# Designing an antibody Fv against a bacterial acylphosphatase

The binder covers a surface of bacterial acylphosphatase built mostly from strands and loops. It includes the exposed backbone and tryptophan of one loop, a mixed polar and hydrophobic stretch of sheet, and the arginine that ends the chain.

Target sequence: MKKHFKIKITGRVQGVWYRGSMQKKARQLGLSGFVRNETDGSVYAEAEGEEGKIKELVEWCRHGPELAKVEKVEVQEGAICEYMSFDILR

Starting design: VH: QVQLQESGAELMKPGASVKLSCKTSGYTLKTHPMEWLKQRPGHGLEWVGEIFPKFGIIKYNEKFKGRATFTADTSSNMAYMQLSSLTTEDSAIYYCARTENGIFQFIDYWGQGTSVTVSS VL: DIVMTQSPSSLSVSAGEKVTLSCKSSQSVTEYPDGANYLAWYQQKPGQAPKLLIYGADIRESGVPDRFTGSGSGTDFTLTISSVQAEDLAVYYCQNDFSGPLTFGAGTKLELK

Folding the sequences together gives this model.
Amino acid sequence: MKKHFKIKITGRVQGVWYRGSMQKKARQLGLSGFVRNETDGSVYAEAEGEEGKIKELVEWCRHGPELAKVEKVEVQEGAICEYMSFDILR
Amino acid sequence: QVQLQESGAELMKPGASVKLSCKTSGYTLKTHPMEWLKQRPGHGLEWVGEIFPKFGIIKYNEKFKGRATFTADTSSNMAYMQLSSLTTEDSAIYYCARTENGIFQFIDYWGQGTSVTVSS
Amino acid sequence: DIVMTQSPSSLSVSAGEKVTLSCKSSQSVTEYPDGANYLAWYQQKPGQAPKLLIYGADIRESGVPDRFTGSGSGTDFTLTISSVQAEDLAVYYCQNDFSGPLTFGAGTKLELK
């Protein structure tokens, strides 16, 4: 039932409010985890919760906020960490 | 009131290891990132790395990777930095510092600093 | 890593003068379209730990006198002290909180004549 996914978003995805928008979406879906900017210009996230809701989040990630230009979304299942909220990190 | 209390000054020999502590109060250590920073006389601030217990995240500045180790005991609100294979270049003041866990990720509280002196 | 460049490296002024400190980042630290700026300023008085002054480029931390004003966006930021006082003797650092390792400028040392 509860799943954990690691998500890497590549493209023009930094400086376009991706992290803030993803936090809002993840919280609306009842998911926990975090999202951060990576030094290679990508956005990295981990999402934990109901699998169907994580899949909804991943579909949102393929488009992102209005100013984003997403080129690739890579997803990998990970171990449950029991995260309690969805936070922005740097 | 948030406070970060660091351990006392350390006098060390080259090649030794030192373990610095940071006791937190006024908040739950687990809920915020803890930064470690180095400041040598006449130099600016250098990031050693961070630990964020809530997410099990530990990041090290590449300059210190393999020599620095961060741990946290969240039940006692204690964070630790161990630095091994000391050289005279490690003589500095070391700070623990808390990063705000919100939209902005600035340092909002600093420890008083721990002086480490490495001399042969 | 985002490189932060501060100027001048030091500055000597009389009490009551206005000073402006510059901080430039090697890449934009601004989120669009809202214009949020991921830039903080710290003050370090002699013998003390640094203290937060300003975050979000222009938001003053609680308890910081209103003579301290931050501004800027993108890659160019300033800290202005409208009327320098004796207790403002310090080194001032800017810092990015946009991505990656924490990076600080080399600091601007403010001295009073």

Residues are numbered sequentially along each chain, and binder residues are marked VH or VL. All structures and binding outcomes here are computed, and none has been tested experimentally. Each variant is compared with the parent sequence, meaning the best design up to that point.

## 1. VL D97G and L102F

Problem: VL D97 grazes target R90, and VL L102 packs against it. How does the D97G/L102F variant stack up against the parent sequence?

Solution: Far behind in predicted binding, with no reliable pose. Losing an acid and adding a bulky ring near the arginine could each be responsible.

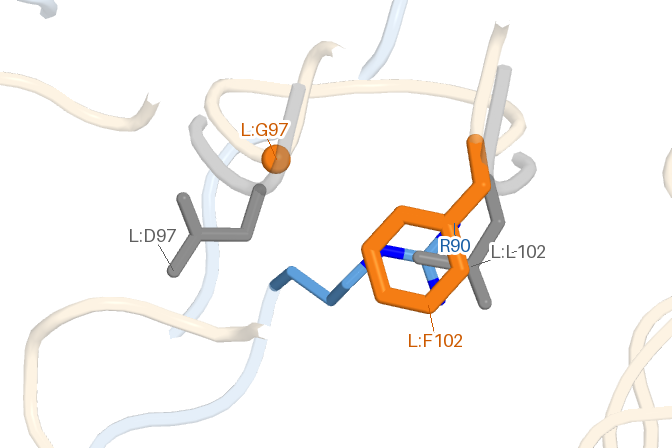
VL D97G and L102F beside target R90, with old side chains gray, new ones orange and target residues blue. Here and below, any dashes link polar atoms that lie close in one sampled model; the discussion ignores those that don't recur across predictions.

## 2. VH F55W and VL F98M

Problem: VH F55 rests on target G33, F34, Y83, D87 and L89. VL F98 lies against target Q14 and G15, its backbone hydrogen-bonding to R19 and N37. Would you expect F55W with F98M to help?

Solution: No, predicted binding falls sharply, and no dependable complex emerges. Tryptophan may be too large, or methionine a poor substitute for a flat ring.

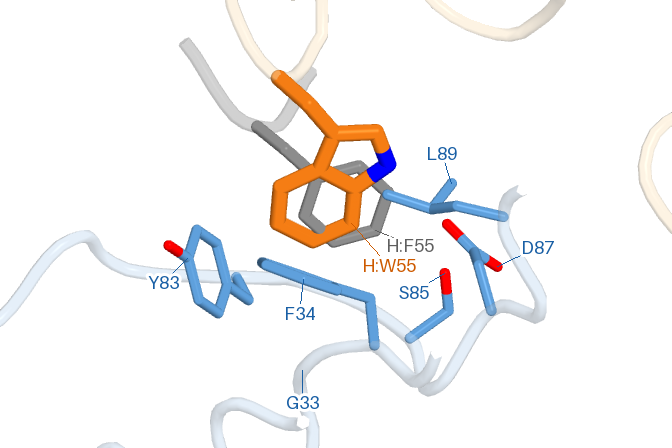
VH F55W among target G33, F34, Y83, D87 and L89.

## 3. VL D97G and P101M

Problem: VL D97 brushes target R90, while VL P101 lightly touches T39 and R90. Would D97G with P101M disrupt binding?

Solution: Yes, severely, in the prediction, and the pose is uncertain. Such faint contacts explain little, but adding glycine and removing proline may both loosen the loop.

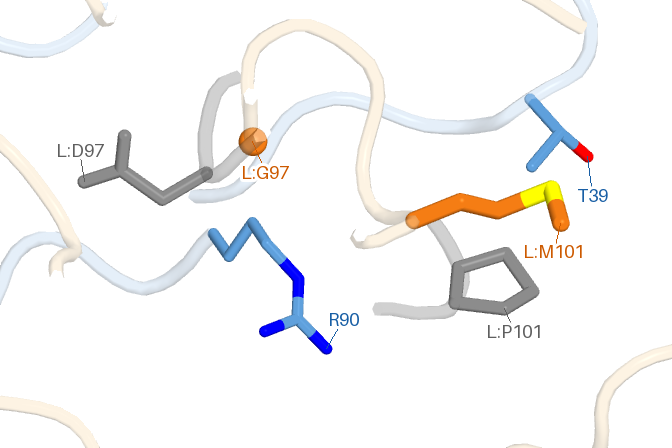
VL D97G and P101M near target T39 and R90.

## 4. VL D97G and L102N

Problem: VL D97 and L102 flank target R90, the leucine more closely. Does D97G with L102N do anything to binding?

Solution: Yes, it weakens predicted binding. G97 still skims R90 and N102 packs against it, but the VL F98 backbone loses its bond to target R19, suggesting a shifted loop.

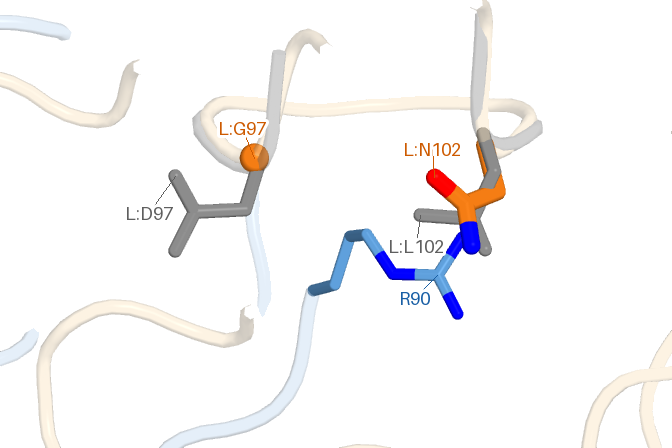
VL D97G and L102N around target R90.

## 5. VL E31N and A36D

Problem: VL E31 packs against target G15 and W17, hydrogen-bonds to the V16 and W17 backbone, and forms a salt bridge with R19. VL A36 grazes W17. What is the net effect of E31N with A36D?

Solution: A large predicted loss, with no trustworthy pose. Likely costs are the missing charge opposite R19 and the new acid beside a hydrophobic ring.

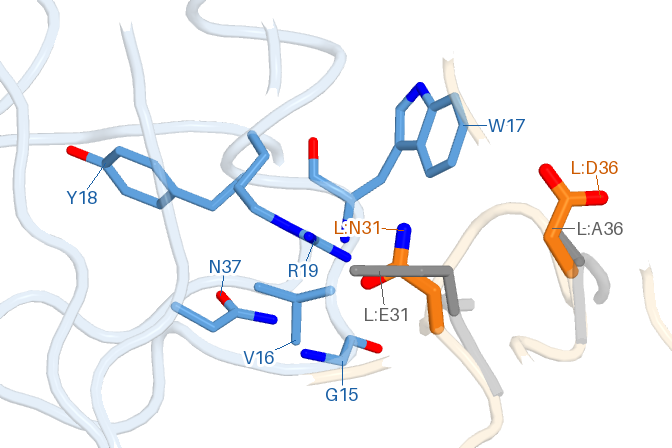
VL E31N and A36D, laid onto the parent's pose, near target G15, V16, W17 and R19.

## 6. VH I103Q and VL L102K

Problem: VH I103 leans on target W17, and VL L102 on target R90. How does I103Q with L102K compare with the parent sequence?

Solution: It falls far behind in modelled binding and finds no convincing pose. Glutamine probably covers tryptophan less well, and lysine may repel the arginine.

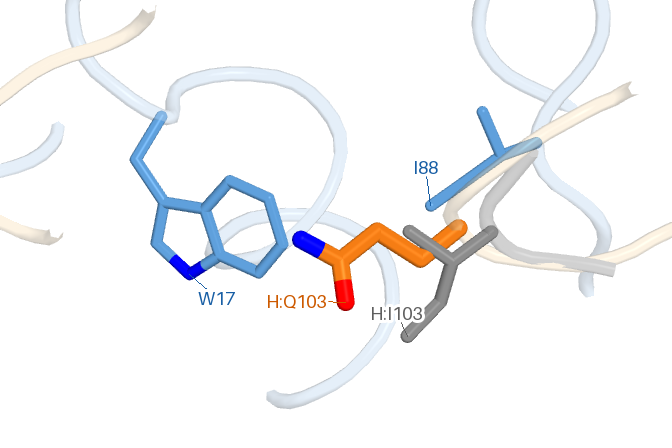
VH I103Q beside target W17 and I88.

## 7. VH Q105N and VL S99L

Problem: VH Q105 hydrogen-bonds to the target I88 backbone and packs against L89 and R90. VL S99 touches target N37. Would you expect Q105N with S99L to help?

Solution: Yes, it should help, and this variant becomes the parent sequence. Both positions keep their contacts, and the N105 backbone adds a hydrogen bond to R90. VH T99 also bonds to R90 and VL Y38 meets W17, although VL F98 loses its bond to R19. The shorter amide may let R90 settle closer, but neither edit is tested alone.

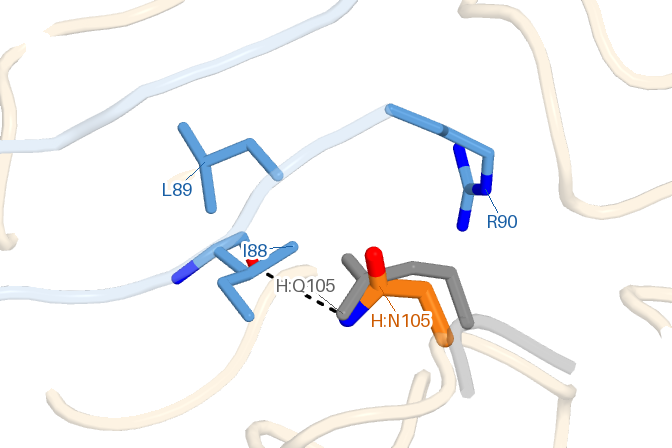
VH Q105N along target I88, L89 and R90.

## 8. VH F55Y and VL E31D

Problem: VH F55 covers the target patch around F34 and D87. VL E31 grips the target G15–W17 backbone and pairs with R19. Would F55Y with E31D disrupt binding?

Solution: No, it enhances predicted binding, and both edits carry forward. Y55 keeps the packing and adds hydrogen bonds to D87 and the G33 backbone. D31 preserves the glutamate's contacts, while VL Y38 slips off W17. The new hydroxyl is a plausible source of the gain, though the shorter acid may contribute.

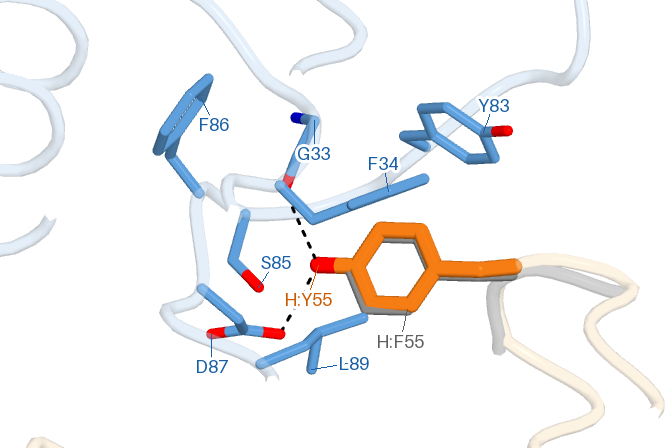
VH F55Y among target G33, F34, Y83, D87 and L89.

## 9. VL Y32L and F98Y

Problem: VL Y32 makes backbone-to-backbone hydrogen bonds with target G15 and W17. VL F98 packs against G15, and its backbone bonds to target N37. Does Y32L with F98Y affect binding at all?

Solution: Yes, predicted binding weakens. L32 keeps its backbone bonds, but Y98 trades the phenylalanine's contacts for a hydrogen bond to the G15 backbone. VH T99 and N105 lose bonds to R90, and VL D31 loses its bond to V16. Accommodating the hydroxyl may displace the binder.

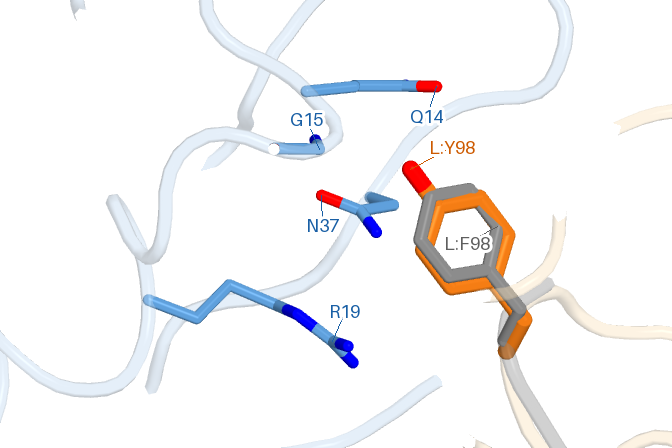
VL F98Y near target Q14, G15, R19 and N37.

## 10. VL G100L and L102V

Problem: VL G100 only skims target T39 and R90, while VL L102 packs against R90. What is the net effect of G100L with L102V?

Solution: A predicted gain, making this the parent sequence. L100 and V102 both pack against R90, and VL D97 now forms a salt bridge with it. VH K59 loses a bond to the R90 backbone, and VL L99 leaves N37. Redistributing hydrophobic bulk may steer the arginine toward the acid.

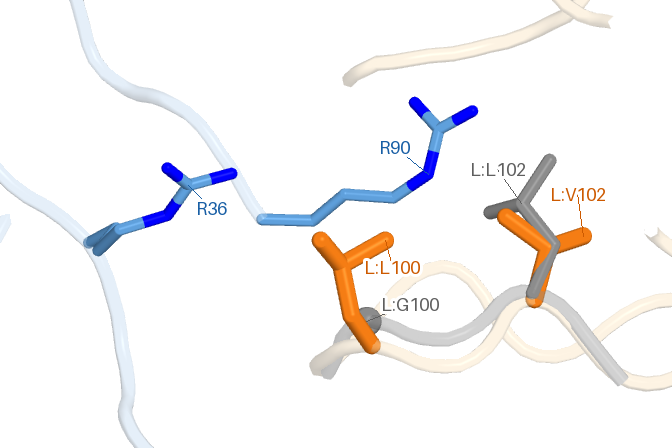
VL G100L and L102V near target R36 and R90.

## 11. VL Y32L and A36I

Problem: VL Y32 bonds to target G15 backbone to backbone, and VL A36 packs against target W17. How does Y32L with A36I stack up?

Solution: Roughly level in predicted binding, so the parent sequence stays. Both contacts persist, and those added by VH N105 and VL L99 bring no clear benefit. Position 32 binds through its backbone, which may explain why leucine is tolerated here and points to F98Y as the earlier liability.

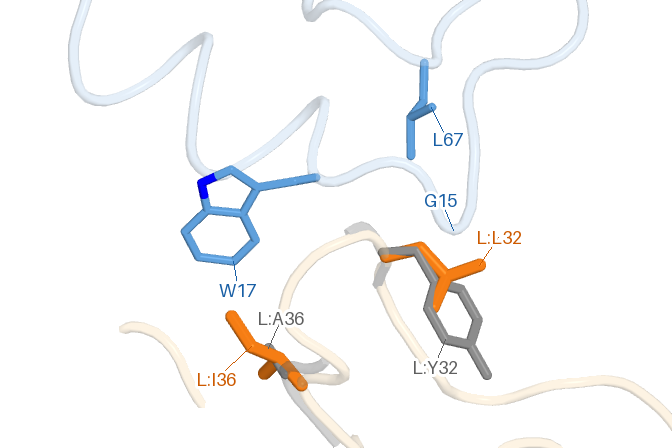
VL Y32L and A36I near target G15, W17 and L67.

## 12. VL P33D and V102L

Problem: VL P33 rests on target L67, and VL V102 on target R90. Would you expect P33D with V102L to help?

Solution: No, it should greatly hinder engagement, and no credible pose is found. Leucine served at 102 before, which casts suspicion on replacing a rigid, nonpolar proline with an acid. However, L102 might also crowd the newer VL L100.

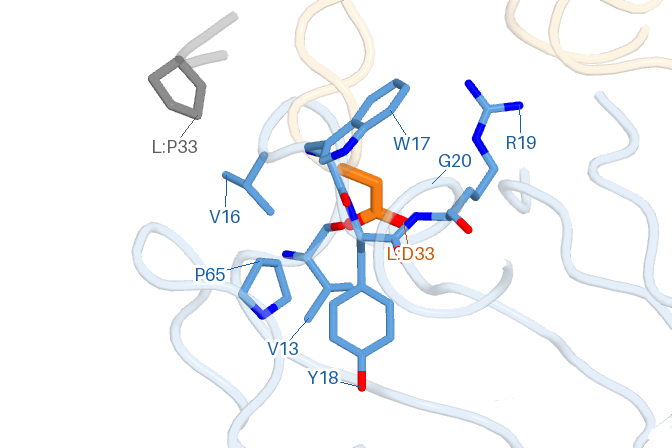
VL P33D, laid onto the parent's pose, near target V16, W17, Y18 and R19.

## 13. VH T99E and VL D97E

Problem: VH T99 hydrogen-bonds to target R90, and VL D97 forms a salt bridge with it. Would T99E with D97E disrupt binding?

Solution: Yes, predicted binding drops steeply. VH E99 gains a salt bridge to R90, but VL E97 hardly touches the arginine, VH E35 loses its own bridge, and VL V102 loses its packing. The longer acids probably pull R90 from its established partners.

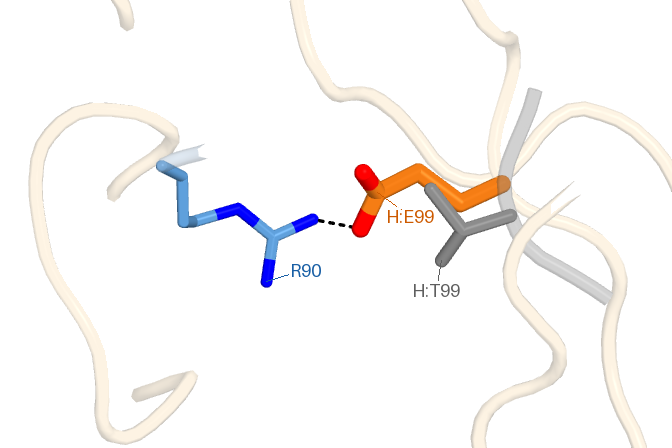
VH T99E beside target R90.

## 14. VL Y32G and D97E

Problem: VL Y32 holds the target G15 backbone, and VL D97 pairs with target R90. Does Y32G with D97E do anything to binding?

Solution: Yes, it is predicted to weaken it. G32 keeps the backbone bond, but E97 again forms no salt bridge. VL D31 and F98 lose contacts with G15, and F98 with N37, despite gains around L89. Glutamate seems too long here, and glycine may slacken its loop.

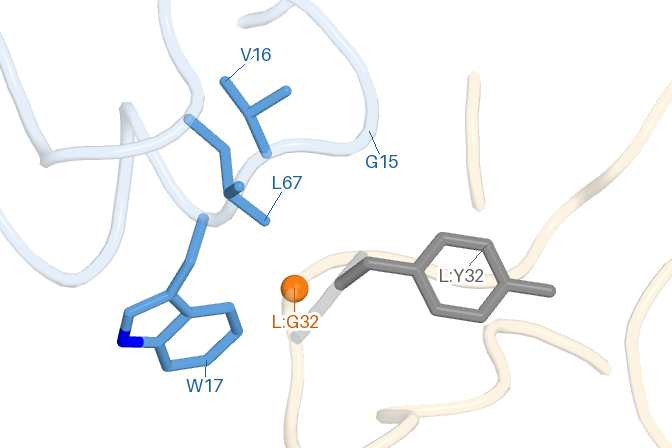
VL Y32G near target G15, V16, W17 and L67.

## 15. VL D31L and Y38D

Problem: VL D31 binds the target G15–W17 backbone and R19, while VL Y38 brushes W17 and R19. What is the net effect of D31L with Y38D?

Solution: A large loss in predicted binding. The pose shifts, leaving L31 against target I88 and D38 without a lasting contact. VL Y32 loses its G15 bond and VL D97 its salt bridge. Leucine's side chain cannot accept hydrogen bonds or pair with arginine, so this anchor probably lets go.

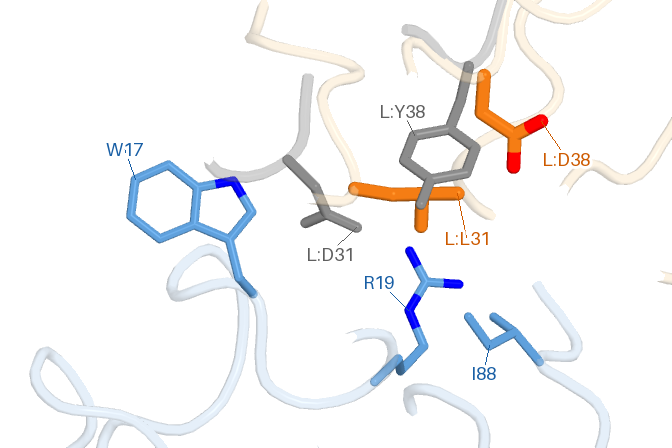
VL D31L and Y38D near target W17, R19 and I88, with the old binder laid onto the new pose.

## 16. VH T99I and VL F98L

Problem: VH T99 hydrogen-bonds to target R90. VL F98 packs against target Q14 and G15, with a backbone bond to N37. Where does T99I with F98L stand against the parent sequence?

Solution: Behind it in predicted binding. Both new residues merely graze the target, and VL D31 loses its salt bridge to R19. Gains at I88 and N37 apparently cannot replace the threonine's hydroxyl and the flat ring.

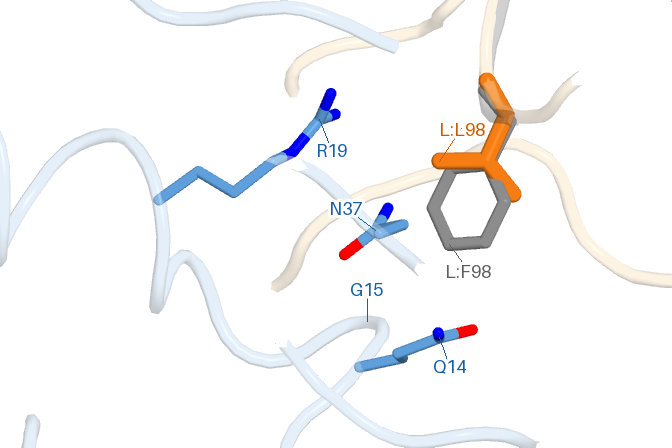
VL F98L near target Q14, G15, R19 and N37.

## 17. VH N101K and VL D97Q

Problem: VH N101 hydrogen-bonds to target D87, and VL D97 pairs with target R90. Would you expect N101K with D97Q to help?

Solution: No, it should hinder engagement. K101 scarcely reaches D87 despite their opposite charges, Q97 only brushes R90, and VL V102 loses its packing. New contacts from VH I103 and N105 do not compensate. Short, well-placed polar groups seem to suit both sites better.

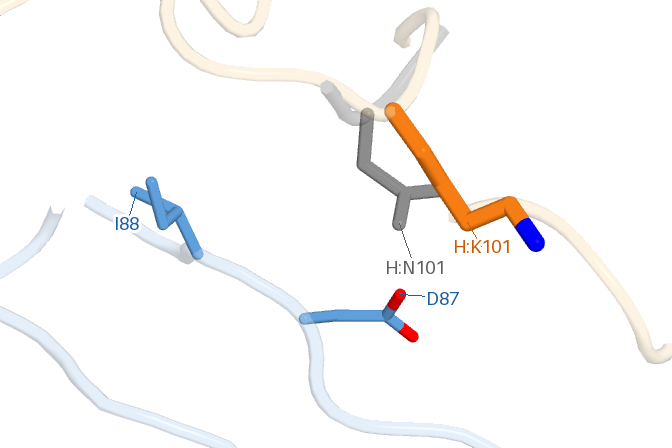
VH N101K near target D87 and I88.

## What this target wants from a binder

The best design comes from variant 10 and carries VH F55Y and Q105N with VL E31D, S99L, G100L and L102V. Its modelled interface is confident, and its predicted binding far exceeds that of the start.

Final design: VH: QVQLQESGAELMKPGASVKLSCKTSGYTLKTHPMEWLKQRPGHGLEWVGEIFPKYGIIKYNEKFKGRATFTADTSSNMAYMQLSSLTTEDSAIYYCARTENGIFNFIDYWGQGTSVTVSS VL: DIVMTQSPSSLSVSAGEKVTLSCKSSQSVTDYPDGANYLAWYQQKPGQAPKLLIYGADIRESGVPDRFTGSGSGTDFTLTISSVQAEDLAVYYCQNDFLLPVTFGAGTKLELK

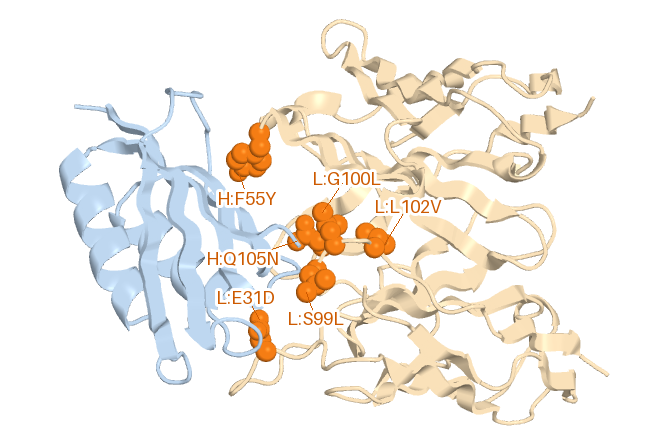
The final complex, with the target pale blue, the binder pale orange and side chains that differ from the start as orange spheres.

Around target R90, the predictions favor acids at VH E35 and VL D97, small polar partners at VH T99 and N105, and aliphatic packing from VL L100 and V102. At the target's Q14–W17 loop, they favor an acid at VL 31 that binds both the backbone and R19, phenylalanine at VL 98, and nonpolar cover for W17 from VH I103 and VL A36. Nearby, VL P33 meets L67. On the sheet, they favor tyrosine at VH 55, which both packs and hydrogen-bonds, with VH K54 and N101 engaging target D87.

The predictions disfavor variants that replace VL D97 or F98, remove the charge at VL 31, crowd R90 with longer acids, or put polar groups at hydrophobic contacts. Because every edit comes paired with another, each single-position preference remains an inference.